# Designing a minibinder against an actinomycete ribosome-associated protein

The target is a ribosome-associated protein from Actinomycetes, possibly a single domain of it.

Target sequence: MEVLDYEFHLFTEEGTKQDSVLYFAEPGEYRLAQVNPEHADELAPFELPVTISGQPAPTLSFEQAIERIELLGLPFLFFVDASRRRGSVLYHRYDGHYGVITPAY

Starting minibinder: NPYAREFERVFEEVADEVLRQLRAQGVPLRNRHGQSVRSTMGYAFEMFRWASRHRLNSEAGLRRLIRRLPRILEELFQEAIRDARQ

Predicted starting complex, target first:
């Protein structure tokens, strides 16, 4: 078993209708980040232990997102893409380039 | 994890010191709406601390991260300051 890749799940959260990312924060604990976390009481139930981030996602261009992920040494970055205005994830592809995942809608 | 705990303590101390130095240099630490620049970088701080904890398994790793920390935090604060002026 090699070093685990940092996994994330980008989705539209049903209760708040917000672009969200779920990621593994600590052993046995997942963390949810949302574009605008002001309505956490409206979240649909989770079947797993989840903590909720109170930090809104930053709005960034693609270039700014790359600068941020490199400066901080992150395995991935959840942000609002300035051009599409949707929650997106910048990540490191296996071939060494960057990839971006954005909702289809 | 004792390295992660020590990093969290040092992170807060260094962040406060960087802000004090920027303030002493006359750098405005509030945006045009009166909001603290530090508060606008909360997500960046959260993710940085999270990613760093996953990699802190040795004293050498801790020392390397701490050595880089002042520059990383200053660059983050300067970026937030530039964004606040737009």
């Amino acid at each position: 078993m090699e070093v685990l890749d940092y996994e994330f799940h980008l989705f539209t959260e049903e209760g708040t209708k917000q672009d969200s990312v779920l990621y593994f924060a600590e052993p046995g604990e997942y963390r949810l980040a949302q574009v605008n976390p002001e309505h956490a009481d409206e979240l649909a139930p989770f079947e797993l232990p989840v903590t909720i981030s109170g930090q809104p996602a930053p709005t960034l261009s693609f270039e700014q997102a790359i600068e941020r992920i490199e400066l901080l040494g992150l395995p991935f970055l959840f942000f609002v893409d300035a051009s599409r205005r949707r929650g997106s994830v910048l990540y490191h592809r296996y071939d060494g380039h960057y990839g971006v995942i954005t909702p289809a809608y | 994890n004792p390295y992660a705990r020590e990093f969290e303590r040092v992170f807060e101390e260094v962040a406060d010191e960087v802000l004090r130095q920027l303030r002493a240099q006359g750098v405005p630490l509030r945006n045009r709406h009166g909001q603290s620049v530090r508060s606008t970088m909360g997500y960046a701080f959260e993710m940085f601390r999270w990613a760093s904890r996953h990699r802190l398994n040795s004293e050498a790793g801790l020392r390397r991260l701490i050595r880089r920390l002042p520059r990383i935090l200053e660059e983050l604060f300067q970026e937030a300051i530039r964004d606040a002026r737009q």

All structures and binding effects described here come from a prediction model, and none is a laboratory measurement.

## Helix 3 and the target's helix

The first step makes two replacements in the binder, I72F and E75R, where both original residues rest against target Leu71. Predicted affinity is essentially unchanged, so the starting design stays. Phe72 and Arg75 still lie on Leu71, suggesting that this contact needs some hydrocarbon surface but is not particular about its shape. Elsewhere, binder Arg82 gains a salt bridge to target Glu67, while binder Arg53 loses one to target Glu26.

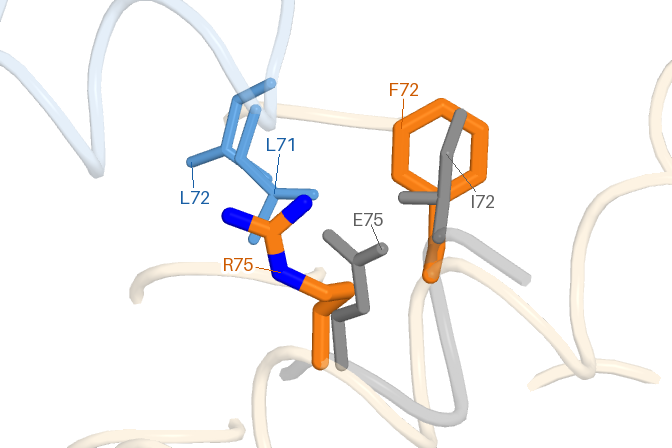
I72F and E75R beside target Leu71 and Leu72, with old side chains in gray, new ones in orange and target residues in blue. Only one of the repeated predictions is pictured each time, with dashes for its possible hydrogen bonds; the text follows the consensus of the predictions, so the two can differ.

L76W enlarges a binder leucine that touches target Arg68, Leu71 and Leu72. The variant is neither a better nor a poorer predicted binder, and it is set aside. Trp76 keeps only the Arg68 contact, so its broad ring may simply make up for the lost leucine packing.

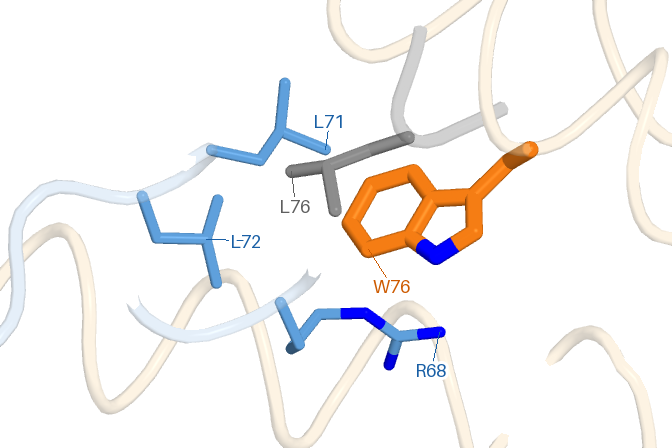
L76W with target Arg68, Leu71 and Leu72.

## Helix 2 and the hydrophobic patch

M47I replaces a binder methionine lying against target Leu74 and Phe76. This is predicted to impair binding severely. Ile47 keeps both neighbors and adds target Tyr23 and Pro75, so lost contacts do not explain the result. Isoleucine branches right next to the backbone, and that shape may fit poorly here.

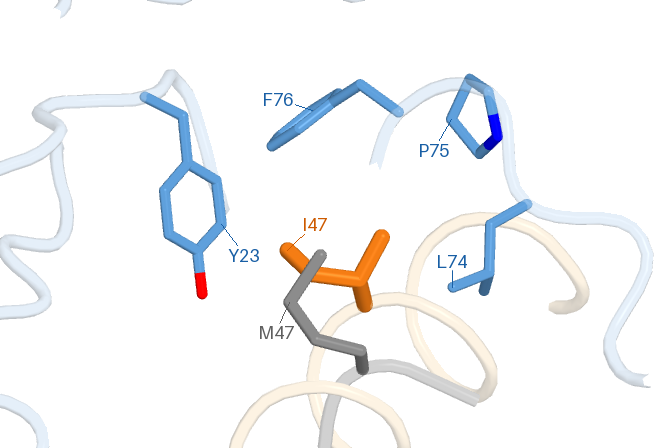
M47I with target Tyr23, Leu74, Pro75 and Phe76.

The next step combines M41L and E46P. Binder Met41 has no consistent target contact, whereas Glu46 forms a salt bridge with target Arg31 and a hydrogen bond with target Ser53. Predicted affinity is far lower, and the binder can no longer be placed reliably. Proline is the likelier cause, since it removes the charge and disrupts helical hydrogen bonding, but the two effects are not separated from that of M41L.

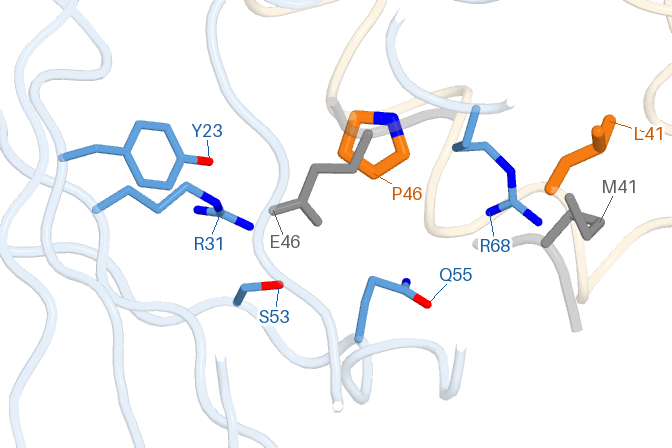
E46P and M41L laid onto the earlier design's pose, with target Tyr23, Arg31, Ser53, Gln55 and Arg68.

A51Y puts a large ring where a binder alanine only grazes target Gly73, Leu74 and Pro75. The result is a much poorer predicted binder. Tyr51 reaches target Tyr6, Leu74, Pro75 and Phe76, but binder Trp50 loses its hold on the last two. The tyrosine probably competes for surface that its neighbor already covers well.

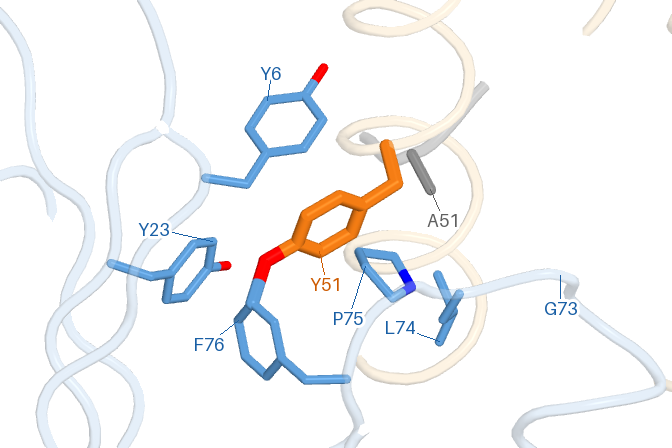
A51Y with target Tyr6, Tyr23, Gly73, Leu74, Pro75 and Phe76.

M47F returns to the methionine on target Leu74 and Phe76. The replacement is predicted to improve binding, and this variant becomes the best design so far. Phe47 keeps both contacts and adds target Tyr23, while binder Tyr43 gains target Pro56 and Ala57. Isoleucine also reached Tyr23, so the advantage probably lies in how a flat ring, with no branch next to the backbone, fits this partly aromatic patch.

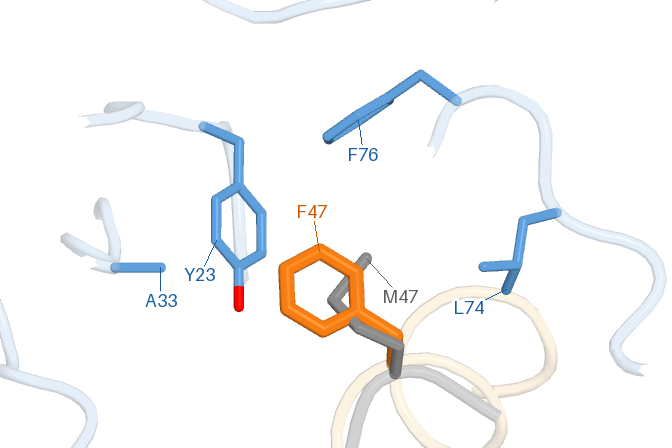
M47F with target Tyr23, Ala33, Leu74 and Phe76.

## The charged end of helix 3

With Phe47 carried forward, E79Q neutralizes the binder glutamate that forms a salt bridge with target Arg68. Predicted affinity is much lower. Gln79 only brushes target Glu67, Arg68 and Leu71, and binder Gln35 loses contacts with target Ala57, Pro58 and Thr59. Glutamine is about the size of glutamate, so the charge seems to be what matters, perhaps by steadying the whole binder.

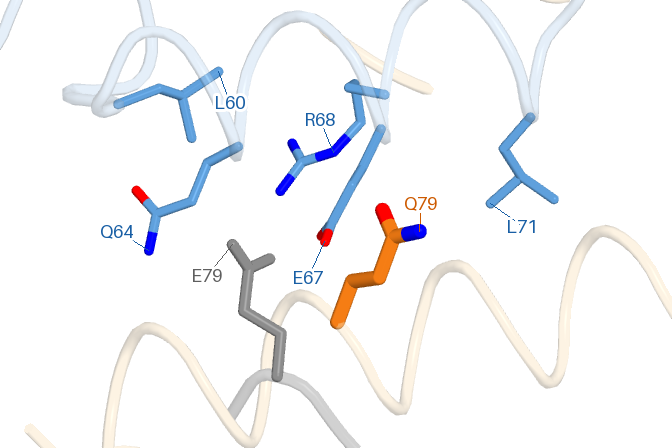
E79Q with target Leu60, Gln64, Glu67, Arg68 and Leu71.

## The binder loop near target Thr59

H33Q replaces a histidine in the binder's loop that leans on target Thr59. The variant is a far poorer predicted binder, with no dependable bound position. A flexible amide may be unable to reproduce the ring's packing, or its support of the loop.

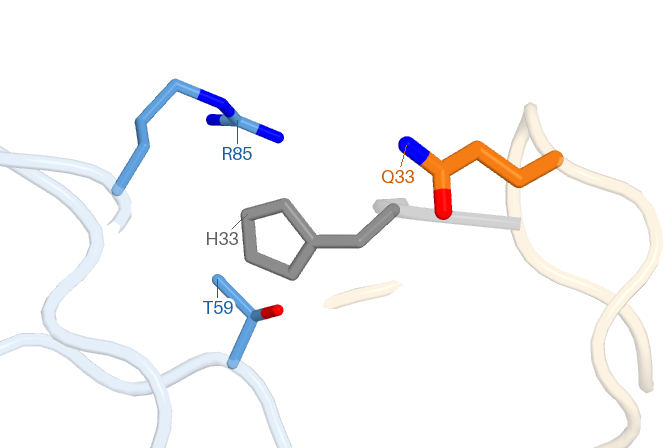
H33Q laid onto the earlier design's pose, with target Thr59 and Arg85.

The following step pairs H33Q with F48G, removing both the histidine on target Thr59 and the phenylalanine on target Leu72. Predicted affinity is again far lower, and the placement is uncertain. Glycine gives up hydrophobic packing and tends to loosen a helix, but H33Q does comparable harm alone, so this says little about Phe48.

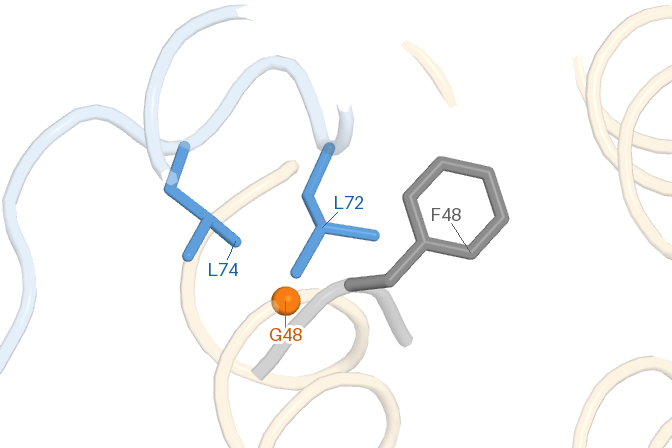
F48G with target Leu72 and Leu74.

H33N tries a shorter amide in place of the histidine on target Thr59. It is predicted to impair binding greatly, leaving no convincing complex. Asparagine can mimic some of histidine's hydrogen bonding, so the ring itself may be the important feature.

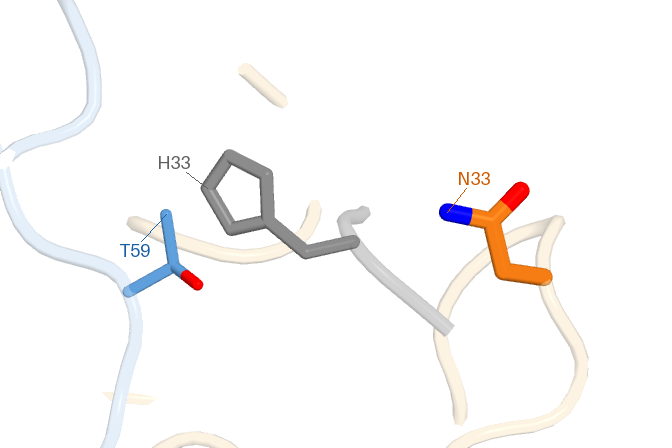
H33N laid onto the earlier design's pose, with target Thr59.

Q35L changes a binder glutamine that hydrogen-bonds to the backbone of target Ala57 and Thr59, also bonds to the Thr59 side chain, and lies against Pro58 and Thr59. This gives a much poorer predicted binder that the model cannot position with confidence. Leucine's side chain makes no hydrogen bonds, and probably leaves these polar groups without partners.

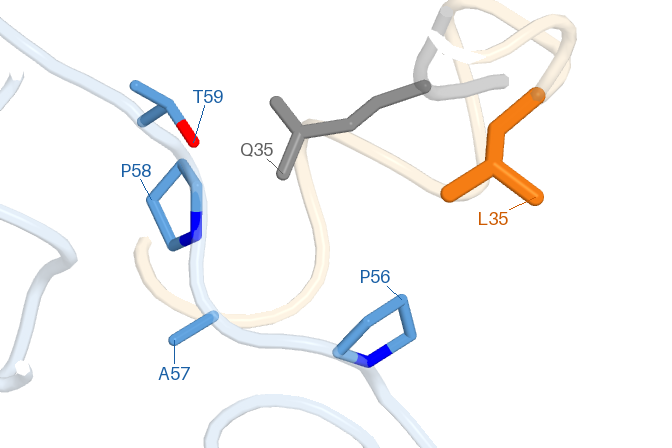
Q35L laid onto the earlier design's pose, with target Pro56, Ala57, Pro58 and Thr59.

## Along helix 2

T40V and R49D come together in the next step. Binder Thr40 makes only glancing contact with target Arg68, and Arg49 has no regular partner on the target. Predicted affinity is far higher, making this the best design so far, and both replacements are carried forward. The contacts do not explain the gain: Val40 still just grazes Arg68, and Asp49 has no steady target contact. Valine might suit a partly buried site, or aspartate might offset the binder's many arginines, but neither can be credited alone.

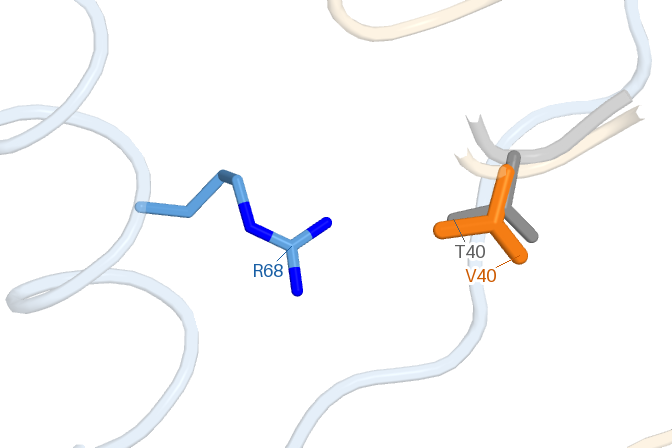
T40V with target Arg68.

Y43W enlarges a binder tyrosine that lies across target Gln55, Pro56, Ala57, Pro58 and Phe78 and hydrogen-bonds to the Phe78 backbone. The replacement is predicted to impair binding substantially. Trp43 finds new partners, including target Tyr23, Ala33, Phe76 and Leu77, but gives up Ala57, Pro58 and the bond to Phe78. Binder Gln35 also loses its hydrogen bonds to the target backbone. The larger ring probably sits differently and unsettles the loop beside it.

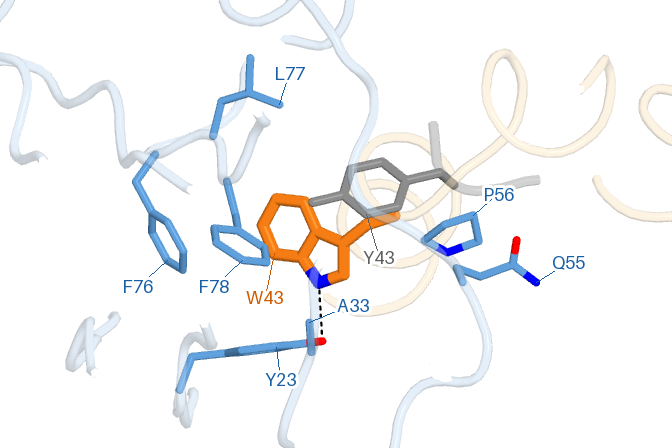
Y43W with target Tyr23, Ala33, Gln55, Pro56, Phe76, Leu77 and Phe78.

Next come A44E and L76A. In the best design so far, binder Ala44 touches target Leu72, and Leu76 touches target Arg68. The variant is a far poorer predicted binder. Glu44 contacts target Pro58 and forms a salt bridge with Arg68, while Ala76 hardly reaches target Leu71 and Leu72. The binder shifts, and its His33 and Gln35 lose contacts. Crowding at 44, a gap at 76, or both could outweigh the new salt bridge.

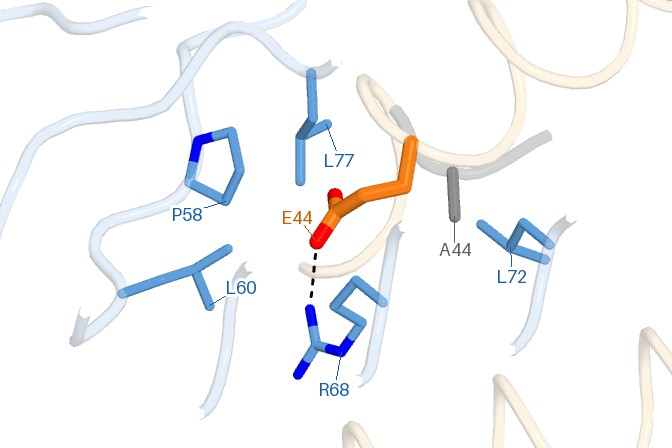
A44E with target Pro58, Leu60, Arg68, Leu72 and Leu77.

G42A adds a methyl group to a binder glycine that just skims target Gln55. Predicted affinity stays about level, and the glycine is kept. Ala42 now rests on Gln55, while binder Arg53 loses its salt bridge to target Glu26. There seems to be room for a methyl, with little net reward.

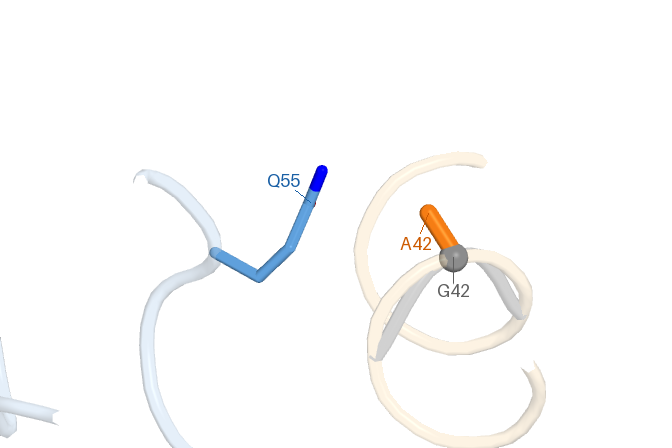
G42A with target Gln55.

E46A and W50M alter two well-connected binder residues. Glu46 pairs with target Arg31 and Ser53. Trp50 covers target Tyr6, Tyr23, Ala25, Pro75 and Phe76 and hydrogen-bonds to the Phe24 backbone. Together the replacements are predicted to impair binding severely, and no reliable arrangement emerges. Alanine cannot form the salt bridge, and methionine lacks tryptophan's broad face and ring NH. Either loss could be responsible.

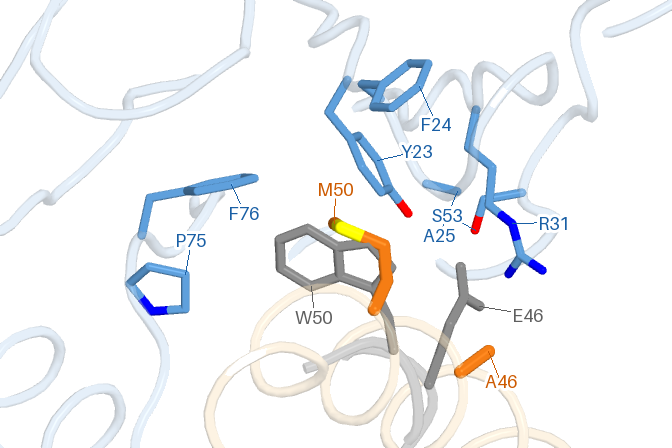
W50M and E46A with target Tyr23, Phe24, Ala25, Arg31, Ser53, Pro75 and Phe76.

V40I adds one carbon to the binder valine at the fringe of target Arg68. Predicted affinity is much lower. Ile40 still barely reaches that arginine, but contacts change elsewhere: binder Ala44 leaves target Leu72, binder Arg53 leaves target Glu26, and the binder's own Arg68 loses a hydrogen bond to the target Leu71 backbone. The extra bulk may disturb how the helices sit.

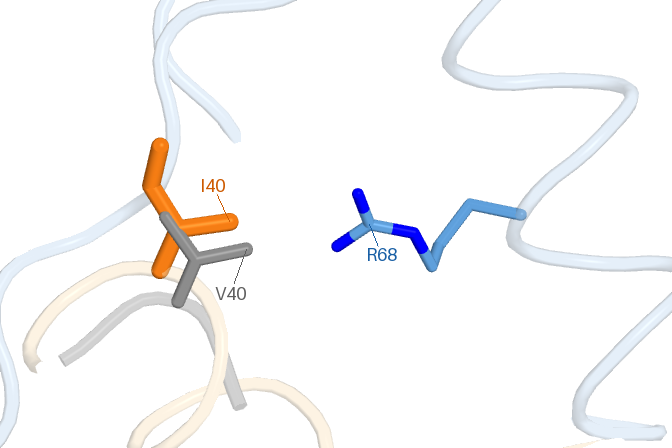
V40I with target Arg68.

## Back at the binder loop

H33N is tried again, now alongside Val40 and Asp49, replacing the histidine that still touches target Thr59. Once more the variant is a far poorer predicted binder with no trustworthy placement. The gains made in helix 2 apparently do not compensate for losing this ring.

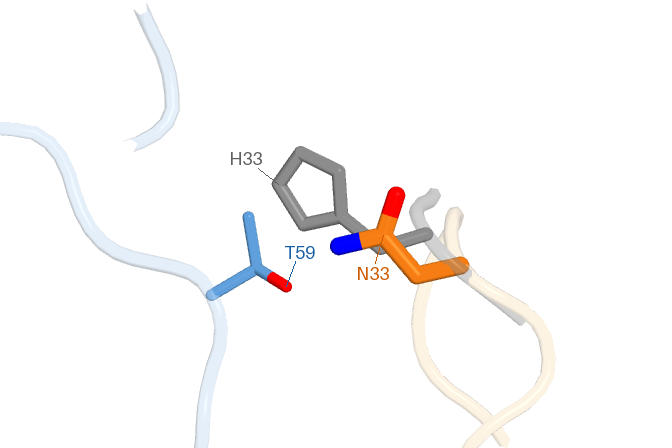
H33N with target Thr59.

## What this target wants from a binder

The best design overall carries T40V, M47F and R49D. It is a far better predicted binder than the starting design, and its interface is modelled with confidence.

Final sequence: NPYAREFERVFEEVADEVLRQLRAQGVPLRNRHGQSVRSVMGYAFEFFDWASRHRLNSEAGLRRLIRRLPRILEELFQEAIRDARQ

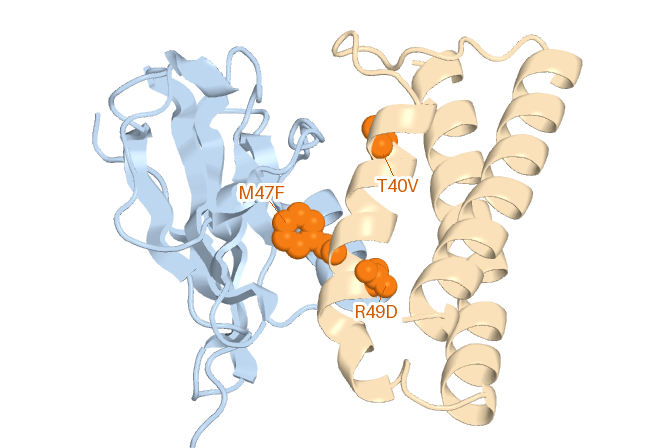
The whole final complex, with the target in pale blue, the binder in pale orange and side chains that differ from the start as orange spheres.

The predictions favor an aromatic core on binder helix 2: Tyr43 across target residues 55 to 58 and Phe78, Phe47 against target Tyr23 and Leu74, and Trp50 over the patch around target Tyr23, Pro75 and Phe76. Binder Ala44, Phe48, Ile72 and Leu76 pack along the target's helix, where positions 72, 75 and 76 tolerate the larger side chains tried.

Around this core, the predictions favor His33 and the hydrogen-bonding Gln35 at target Thr59, and acidic residues facing the target's arginines: Glu79 for Arg68 and Glu46 for Arg31. Val40 and Asp49 are favored as a pair. The evidence for Ala44, Glu46, Phe48 and Trp50 rests on their contacts and on combined replacements only.

The predictions disfavor amides at binder position 33, leucine at 35, isoleucine at 40 or 47, tryptophan at 43, tyrosine at 51 and a neutral glutamine at 79. Added contacts appear to help only when they fit without displacing those already in place.